Researcher: The target is a proteinase inhibitor from a flowering plant: MSGCPVGKNSWPELVGKDGEGAKTTIERENSNVDAIVLLDGTPVTRDFRCDRVWVWVDSNGHVVRPPTIG

The starting binder is a nanobody: EVQLAESGGGLVEPGGSLRLSCAASGRTDGIYEMGWGRQAPGKQRELVATISSRGSTDYVDSVKGRFTISRDNAKNTVYLQMNSLKPEDTAVYYCNALVGGPNGIAEYSWGQGTQVTVSS

Modelled complex:
Amino acid sequence: MSGCPVGKNSWPELVGKDGEGAKTTIERENSNVDAIVLLDGTPVTRDFRCDRVWVWVDSNGHVVRPPTIG
Amino acid sequence: EVQLAESGGGLVEPGGSLRLSCAASGRTDGIYEMGWGRQAPGKQRELVATISSRGSTDYVDSVKGRFTISRDNAKNTVYLQMNSLKPEDTAVYYCNALVGGPNGIAEYSWGQGTQVTVSS
């Protein structure tokens, strides 16, 4: 186990969806996380957090990677 | 939208200490994370320390145990306490904030930087 709170920790079904809608879905399905929408390729820290889900989107705002707690 | 003002840099001898401050102003209600990065001459900028809106912190391995990030929510200010400084810590230190944009896509905002030089 990752040591994070129990609950859904990955949203592969959201790939291709609108990033803002994906954020809403993620935060509804796991109230312990903030989903943060970023343009794919934005440099981020290499830390791991149980309270964060990166939502990587293309220039059209569509999710390009499975959102996952980290 | 958000403006970041760093202070506290300077010249210090090895083993010394400095405390950097970064005051955020403007649209501060959309800040997800704040932190510090640094860029040494001829190197790429690296993130050094972060603090989340929930208070979780993280550090790059090279500064763990020596640097401490903290925040004062009443002042919208983050601090980086740097102890046991080494010549390899020499860099321009930049405050950053990860801020939600008007289109829902977060972006990093960076300050102008403050020079830290560790040399005898």
């Amino acid at each position: 186990m990752s040591g994070c709170p129990v609950g859904k920790n990955s949203w592969p079904e959201l790939v291709g969806k609108d990033g803002e809608g994906a954020k809403t879905t993620i935060e509804r399905e796991n109230s312990n996380v903030d989903a943060i929408v970023l343009l794919d390729g934005t440099p981020v820290t290499r830390d791991f957090r149980c309270d964060r889900v990166w939502v990587w989107v293309d220039s059209n705002g569509h999710v390009v990677r499975p959102p996952t707690i980290g | 939208e958000v403006q970041l003002a760093e202070s506290g840099g300077g010249l210090v001898e090895p083993g010394g200490s400095l405390r950097l401050s970064c005051a955020a102003s403007g649209r501060t209600d959309g800040i997800y994370e704040m932190g510090w990065g640094r860029q040494a001459p001829g190197k790429q900028r690296e993130l050094v320390a972060t603090i989340s809106s929930r208070g979780s912190t993280d550090y790059v391995d090279s500064v763990k145990g020596r640097f401490t990030i903290s925040r004062d929510n009443a002042k919208n200010t983050v601090y980086l306490q740097m102890n046991s400084l080494k010549p390899e810590d020499t860099a321009v230190y930049y405050c950053n904030a990860l801020v939600g944009g008007p289109n829902g896509i977060a972006e990093y905002s960076w300050g102008q930087g403050t020079q830290v030089t560790v040399s005898s």

Where do they meet?

Modeller: The nanobody's CDR2 faces the target's charged D34, D47, R49 and D51, while CDR3 lies against hydrophobic strand residues, including the target's I36, L38 and W54. Numbering runs sequentially along each chain, and every edit is in the binder. All structures and binding outcomes here are computed, not measured.

Researcher: N103 in CDR3 has no steady contact. What does N103T do?

Modeller: The mutant scores level with the start and is not kept. Threonine only grazes target E20, probably too lightly to matter.

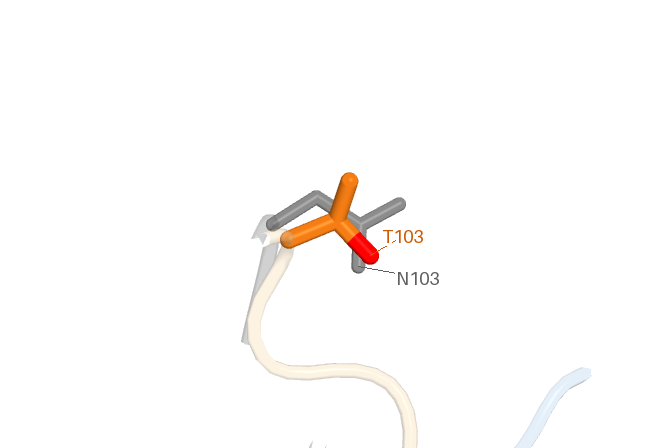
N103T, with no target residue near enough to draw; close-ups show old side chains in gray, new ones in orange and target residues in blue. Here and below, any dashes link polar atoms that lie close in one sampled model; the text counts only contacts that most of the models share.

Researcher: A106 in CDR3 forms a backbone-to-backbone hydrogen bond with target V37. What about A106M?

Modeller: It is predicted to destabilize the complex severely and is dropped. No reliable binding arrangement emerges. Where backbones approach this closely, there may be no room for methionine.

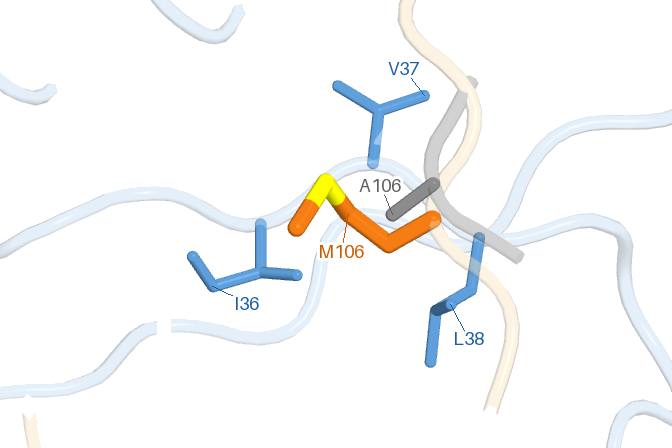
A106M beside target I36, V37 and L38.

Researcher: D58 in CDR2 rests against target D47, acid against acid. How does D58S fare?

Modeller: It is expected to enhance affinity, and this mutant becomes the parent sequence on which further edits are made. Serine stays against target D47 and hydrogen-bonds to it, likely turning repulsion into attraction.

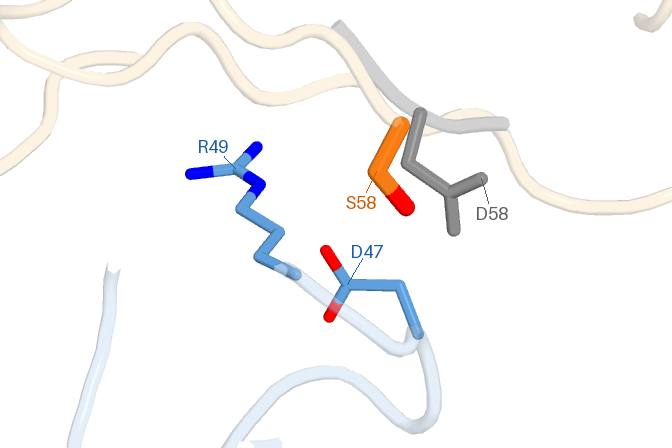
D58S with target D47 and R49.

Researcher: And G30R, at a CDR1 position with no lasting target contact?

Modeller: Predicted affinity is essentially unchanged, so glycine stays. Arginine finds no steady partner either.

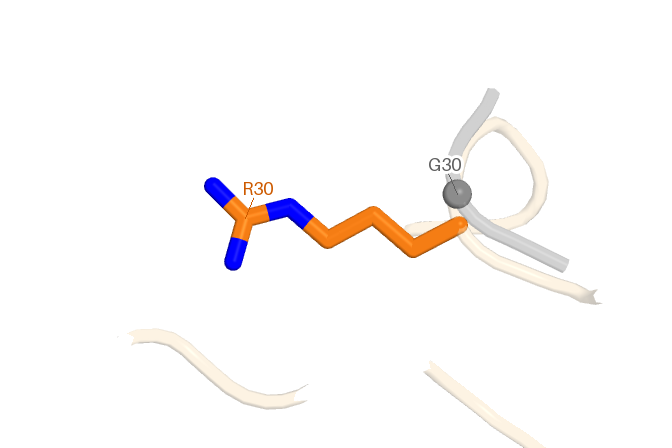
G30R, with no target residue close enough to show.

Researcher: S52 in CDR2 now hydrogen-bonds to target D51, and Y108 in CDR3 brushes target P43, V44, T45 and W54. What happens with S52L+Y108V?

Modeller: The mutant scores far below the parent sequence and is discarded. Leucine lies against target R49 and D51 but cannot supply serine's hydrogen bond, and valine just reaches target T42. Binder E33 also loses a salt bridge to target R49. Either edit could be responsible.

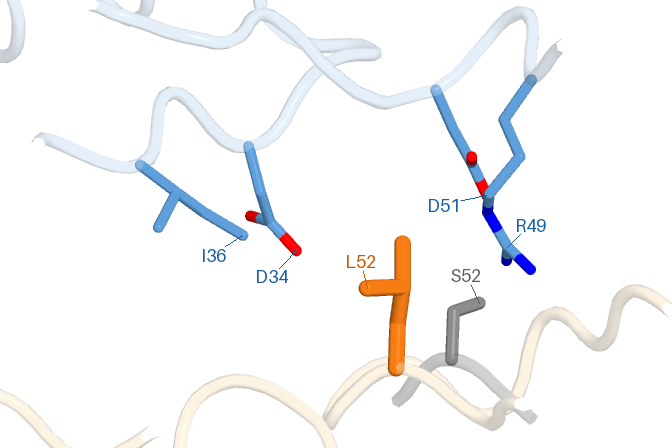
S52L among target D34, I36, R49 and D51.

Researcher: N103 still has no steady partner. Does N103T behave differently alongside S58?

Modeller: Again the complex is predicted to be about as stable, and the edit is left out. Threonine makes no persistent contact.

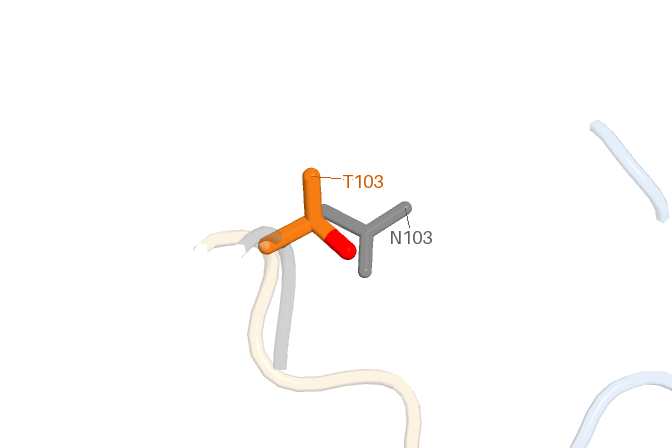
N103T, with no target residue within drawing range.

Researcher: L98 in CDR3 nestles against target I36 and W54. What about L98H?

Modeller: A large loss of affinity is expected, so leucine stays. The mutant cannot be placed on the target with confidence. A polar ring probably suits this hydrophobic patch poorly.

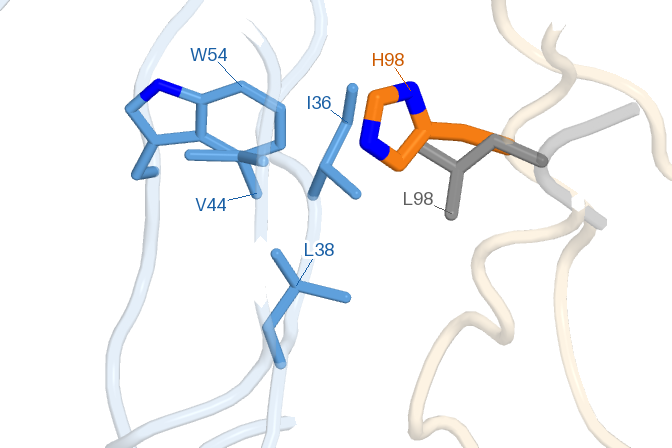
L98H with target I36, L38, V44 and W54.

Researcher: What does Y108D do, given tyrosine's light touch on target P43 to T45 and W54?

Modeller: It is predicted to destabilize the complex and is set aside. Aspartate only skims target P43, and binder T50 and S56 lose backbone hydrogen bonds to target R49. The large ring may help seat the binder even through light contacts.

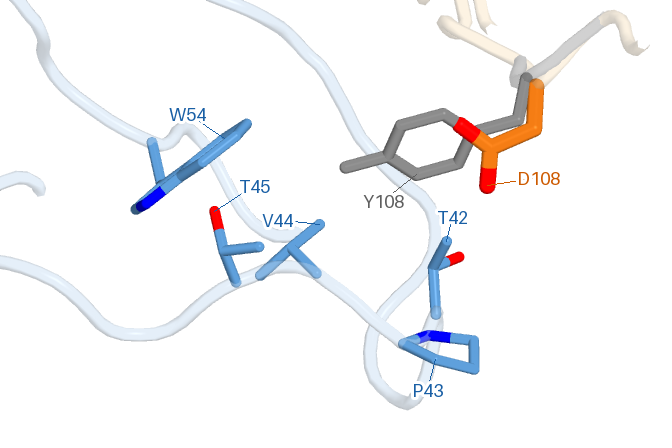
Y108D near target T42, P43, V44, T45 and W54.

Researcher: E33 in CDR1 forms salt bridges with target R49 and R52. How does E33L compare?

Modeller: It scores below the parent sequence, which stands. Leucine hardly reaches target W54, the salt bridges vanish, and binder S52 loses its bond to target D51. These arginines appear to need an acidic partner.

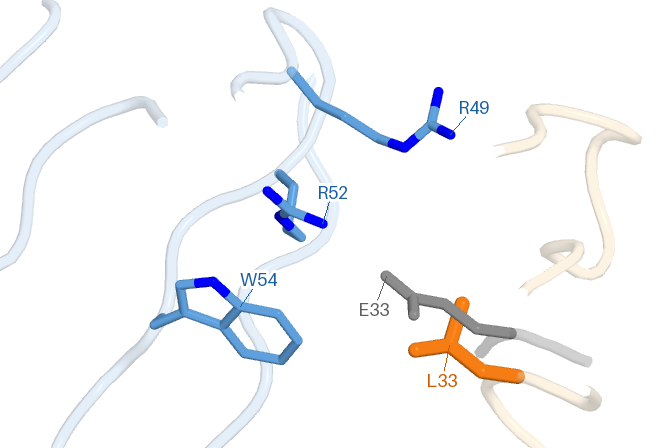
E33L with target R49, R52 and W54.

Researcher: Y32, also in CDR1, leans on target I36. And Y32L?

Modeller: That edit is expected to reduce affinity and is not adopted. Leucine still meets target I36, but binder T50 and S56 lose their backbone hydrogen bonds to target R49. The local contacts do not explain why.

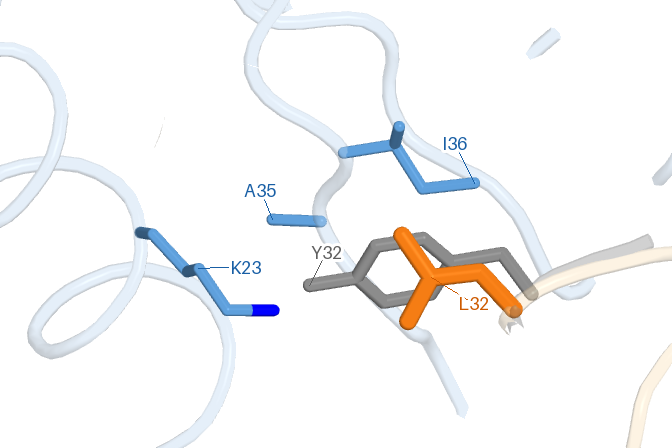
Y32L beside target K23, A35 and I36.

Researcher: S52 bonds to target D51, and G104 in CDR3 grazes target V37. What comes of S52P+G104N?

Modeller: Together they are predicted to destabilize the complex, and neither is kept. Asparagine gains a hydrogen bond to target E20, while proline rests on target R49 and gives up serine's bond. Binder E33 and T50 also lose polar links to target R49. Those losses may outweigh the gain, though the edits cannot be judged separately.

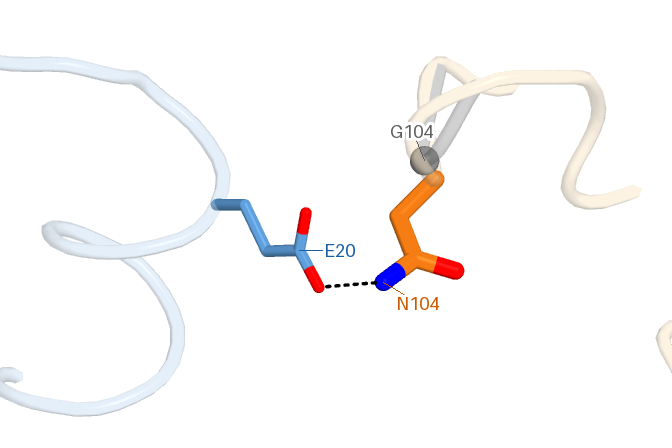
G104N with target E20.

Researcher: G100 in CDR3 has no steady contact. What about G100R?

Modeller: This mutant scores above the parent sequence and replaces it. Arginine forms a salt bridge with E20 on the target's helix. Its length and positive charge probably let it reach an acid that glycine leaves unused.

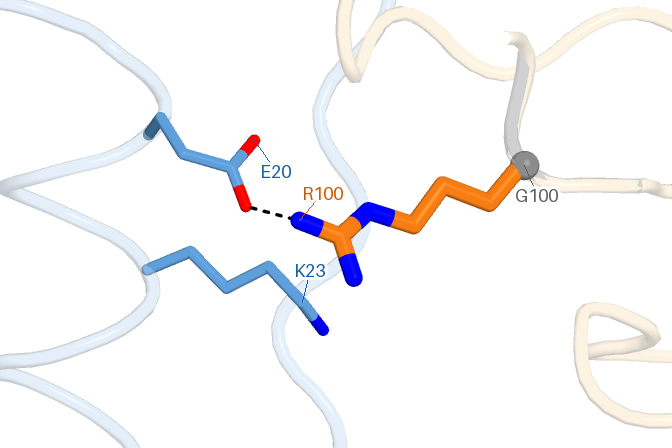
G100R with target E20 and K23.

Researcher: How does S52P+Y108D fare, replacing the serine bonded to target D51 and the tyrosine brushing target P43 to T45?

Modeller: Affinity is expected to fall sharply, so both are rejected. Proline again sits against target R49, aspartate has no steady contact, and binder E33 loses its bridge to target R49. Y108D alone scores lower on the earlier parent sequence, so proline may be adding to that cost.

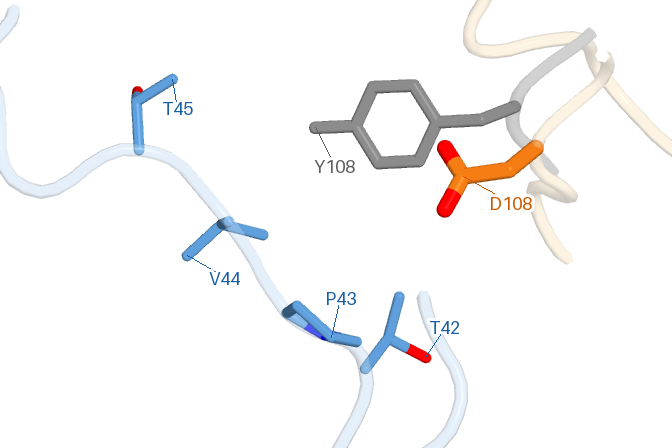
Y108D near target T42, P43, V44 and T45.

Researcher: In CDR2, S53 just touches target D34. R54 forms a salt bridge with that residue, hydrogen-bonds to the backbone of target S31 and V33, and lies against target N32 and D51. What does S53Y+R54Y do?

Modeller: The pair scores below the parent sequence and goes no further. Y53 finds no steady partner, and Y54 only skims target D34 and D51. Losing arginine's network in this acidic region is a plausible cause, although neither edit is isolated.

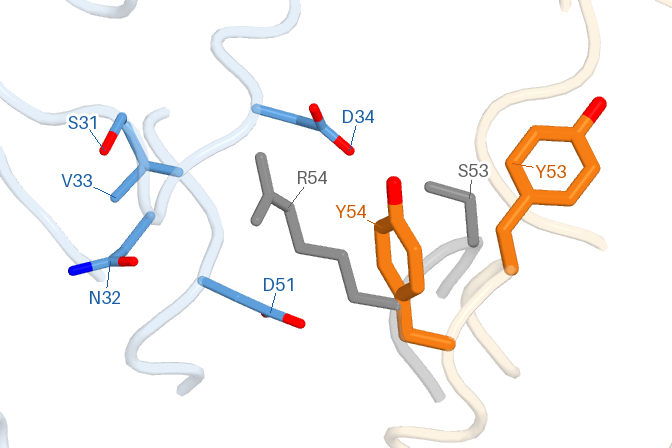
S53Y+R54Y with target S31, N32, V33, D34 and D51.

Researcher: S58 hydrogen-bonds to target D47, and R100 pairs with target E20. What about S58R+R100H?

Modeller: The prediction is a strongly destabilized complex, so the parent sequence holds. R58 lies against target D47 without a hydrogen bond or salt bridge, and the shorter, mostly neutral H100 loses target E20. Both losses may contribute, and an opposite charge nearby evidently does not guarantee a bridge.

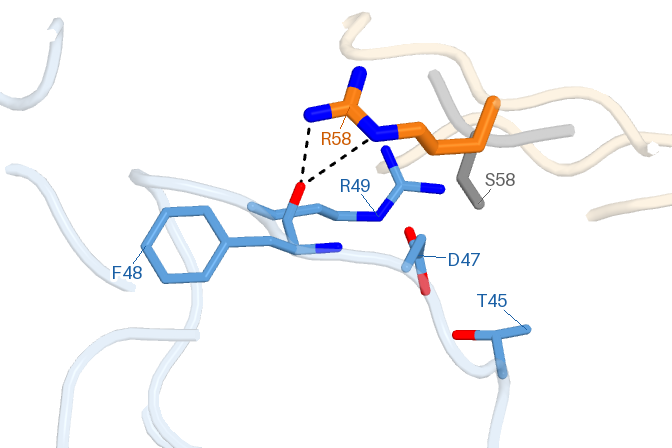
S58R with target T45, D47, F48 and R49.

Researcher: S53 grazes target D34, while E107 in CDR3 has no steady contact. And S53R+E107K?

Modeller: The mutant is expected to enhance affinity and becomes the parent sequence. R53 forms a salt bridge with target D34, despite lying near the positive target K23, and binder E33 now sits near the negative target D47. K107 has no steady contact. The new bridge is the visible explanation, but the charge reversal at 107 could also contribute.

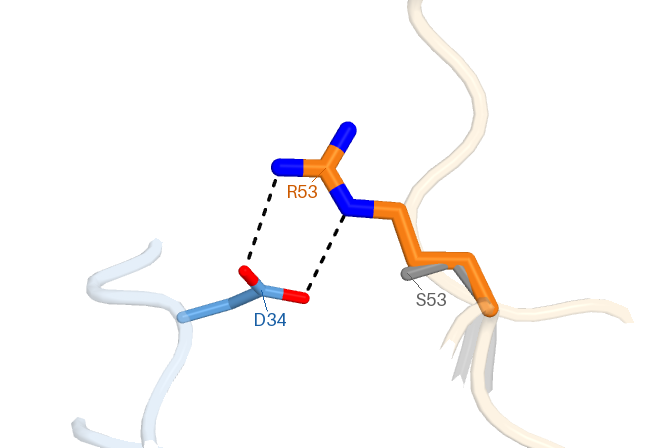
S53R with target D34.

Researcher: Y108 now rests on target V44 and T45 and hydrogen-bonds to the latter's backbone. What does Y108N do?

Modeller: It is predicted to destabilize the complex, so tyrosine remains. Asparagine only brushes target P43, and a hydrogen bond to target D47 shifts from binder T50 to S58. Since neutral asparagine falls short as aspartate does, losing the ring probably matters regardless of charge.

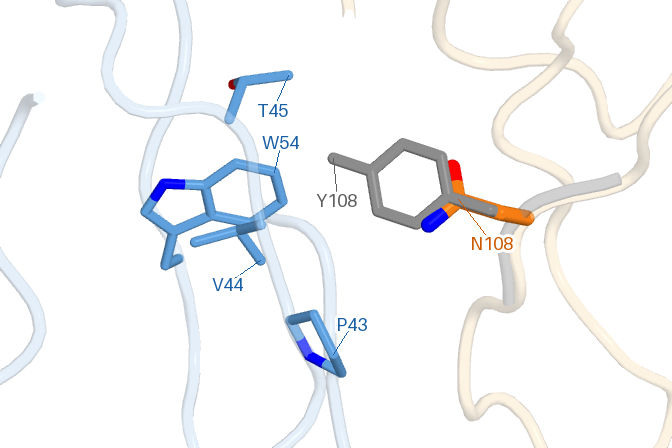
Y108N near target P43, V44, T45 and W54.

Researcher: Which design is best overall?

Modeller: The one carrying S53R+D58S+G100R+E107K. It scores far above the start, although its predicted interface is only moderately confident.

Its sequence is: EVQLAESGGGLVEPGGSLRLSCAASGRTDGIYEMGWGRQAPGKQRELVATISRRGSTSYVDSVKGRFTISRDNAKNTVYLQMNSLKPEDTAVYYCNALVRGPNGIAKYSWGQGTQVTVSS

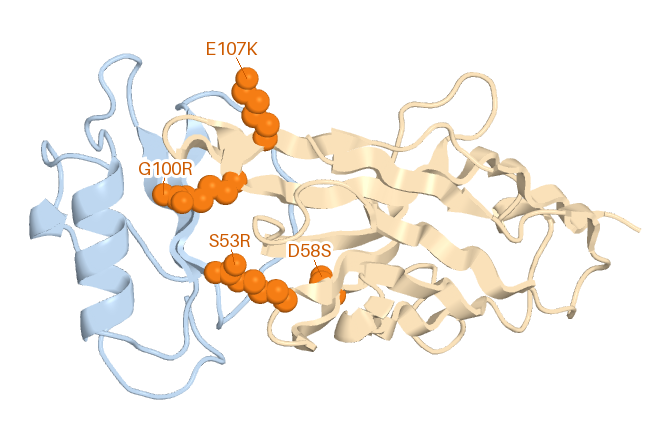
The whole final complex, with the target pale blue, the binder pale orange and side chains that differ from the start as orange spheres.

Researcher: What does this target want from a binder?

Modeller: The predictions favor matched charges around a hydrophobic patch. On the binder, that means arginine at 100 for target E20, an acid at 33 for target R49 and R52, and a small neutral side chain at 58 beside target D47. Evidence from paired edits also supports arginines at 53 and 54 for target D34, and serine at 52 for target D51.

They further favor leucine at 98 against target I36 and W54, a small residue at 106 where the backbone pairs with target V37, and tyrosines at 32 and 108, against target I36 and target V44 and T45 respectively.

The changes to avoid, by these predictions, are bulk at 106, a polar ring at 98, an acid at 58, smaller replacements for those tyrosines, and uncharged substitutes for salt-bridging residues. The edits at binder positions 30 and 103 make little predicted difference.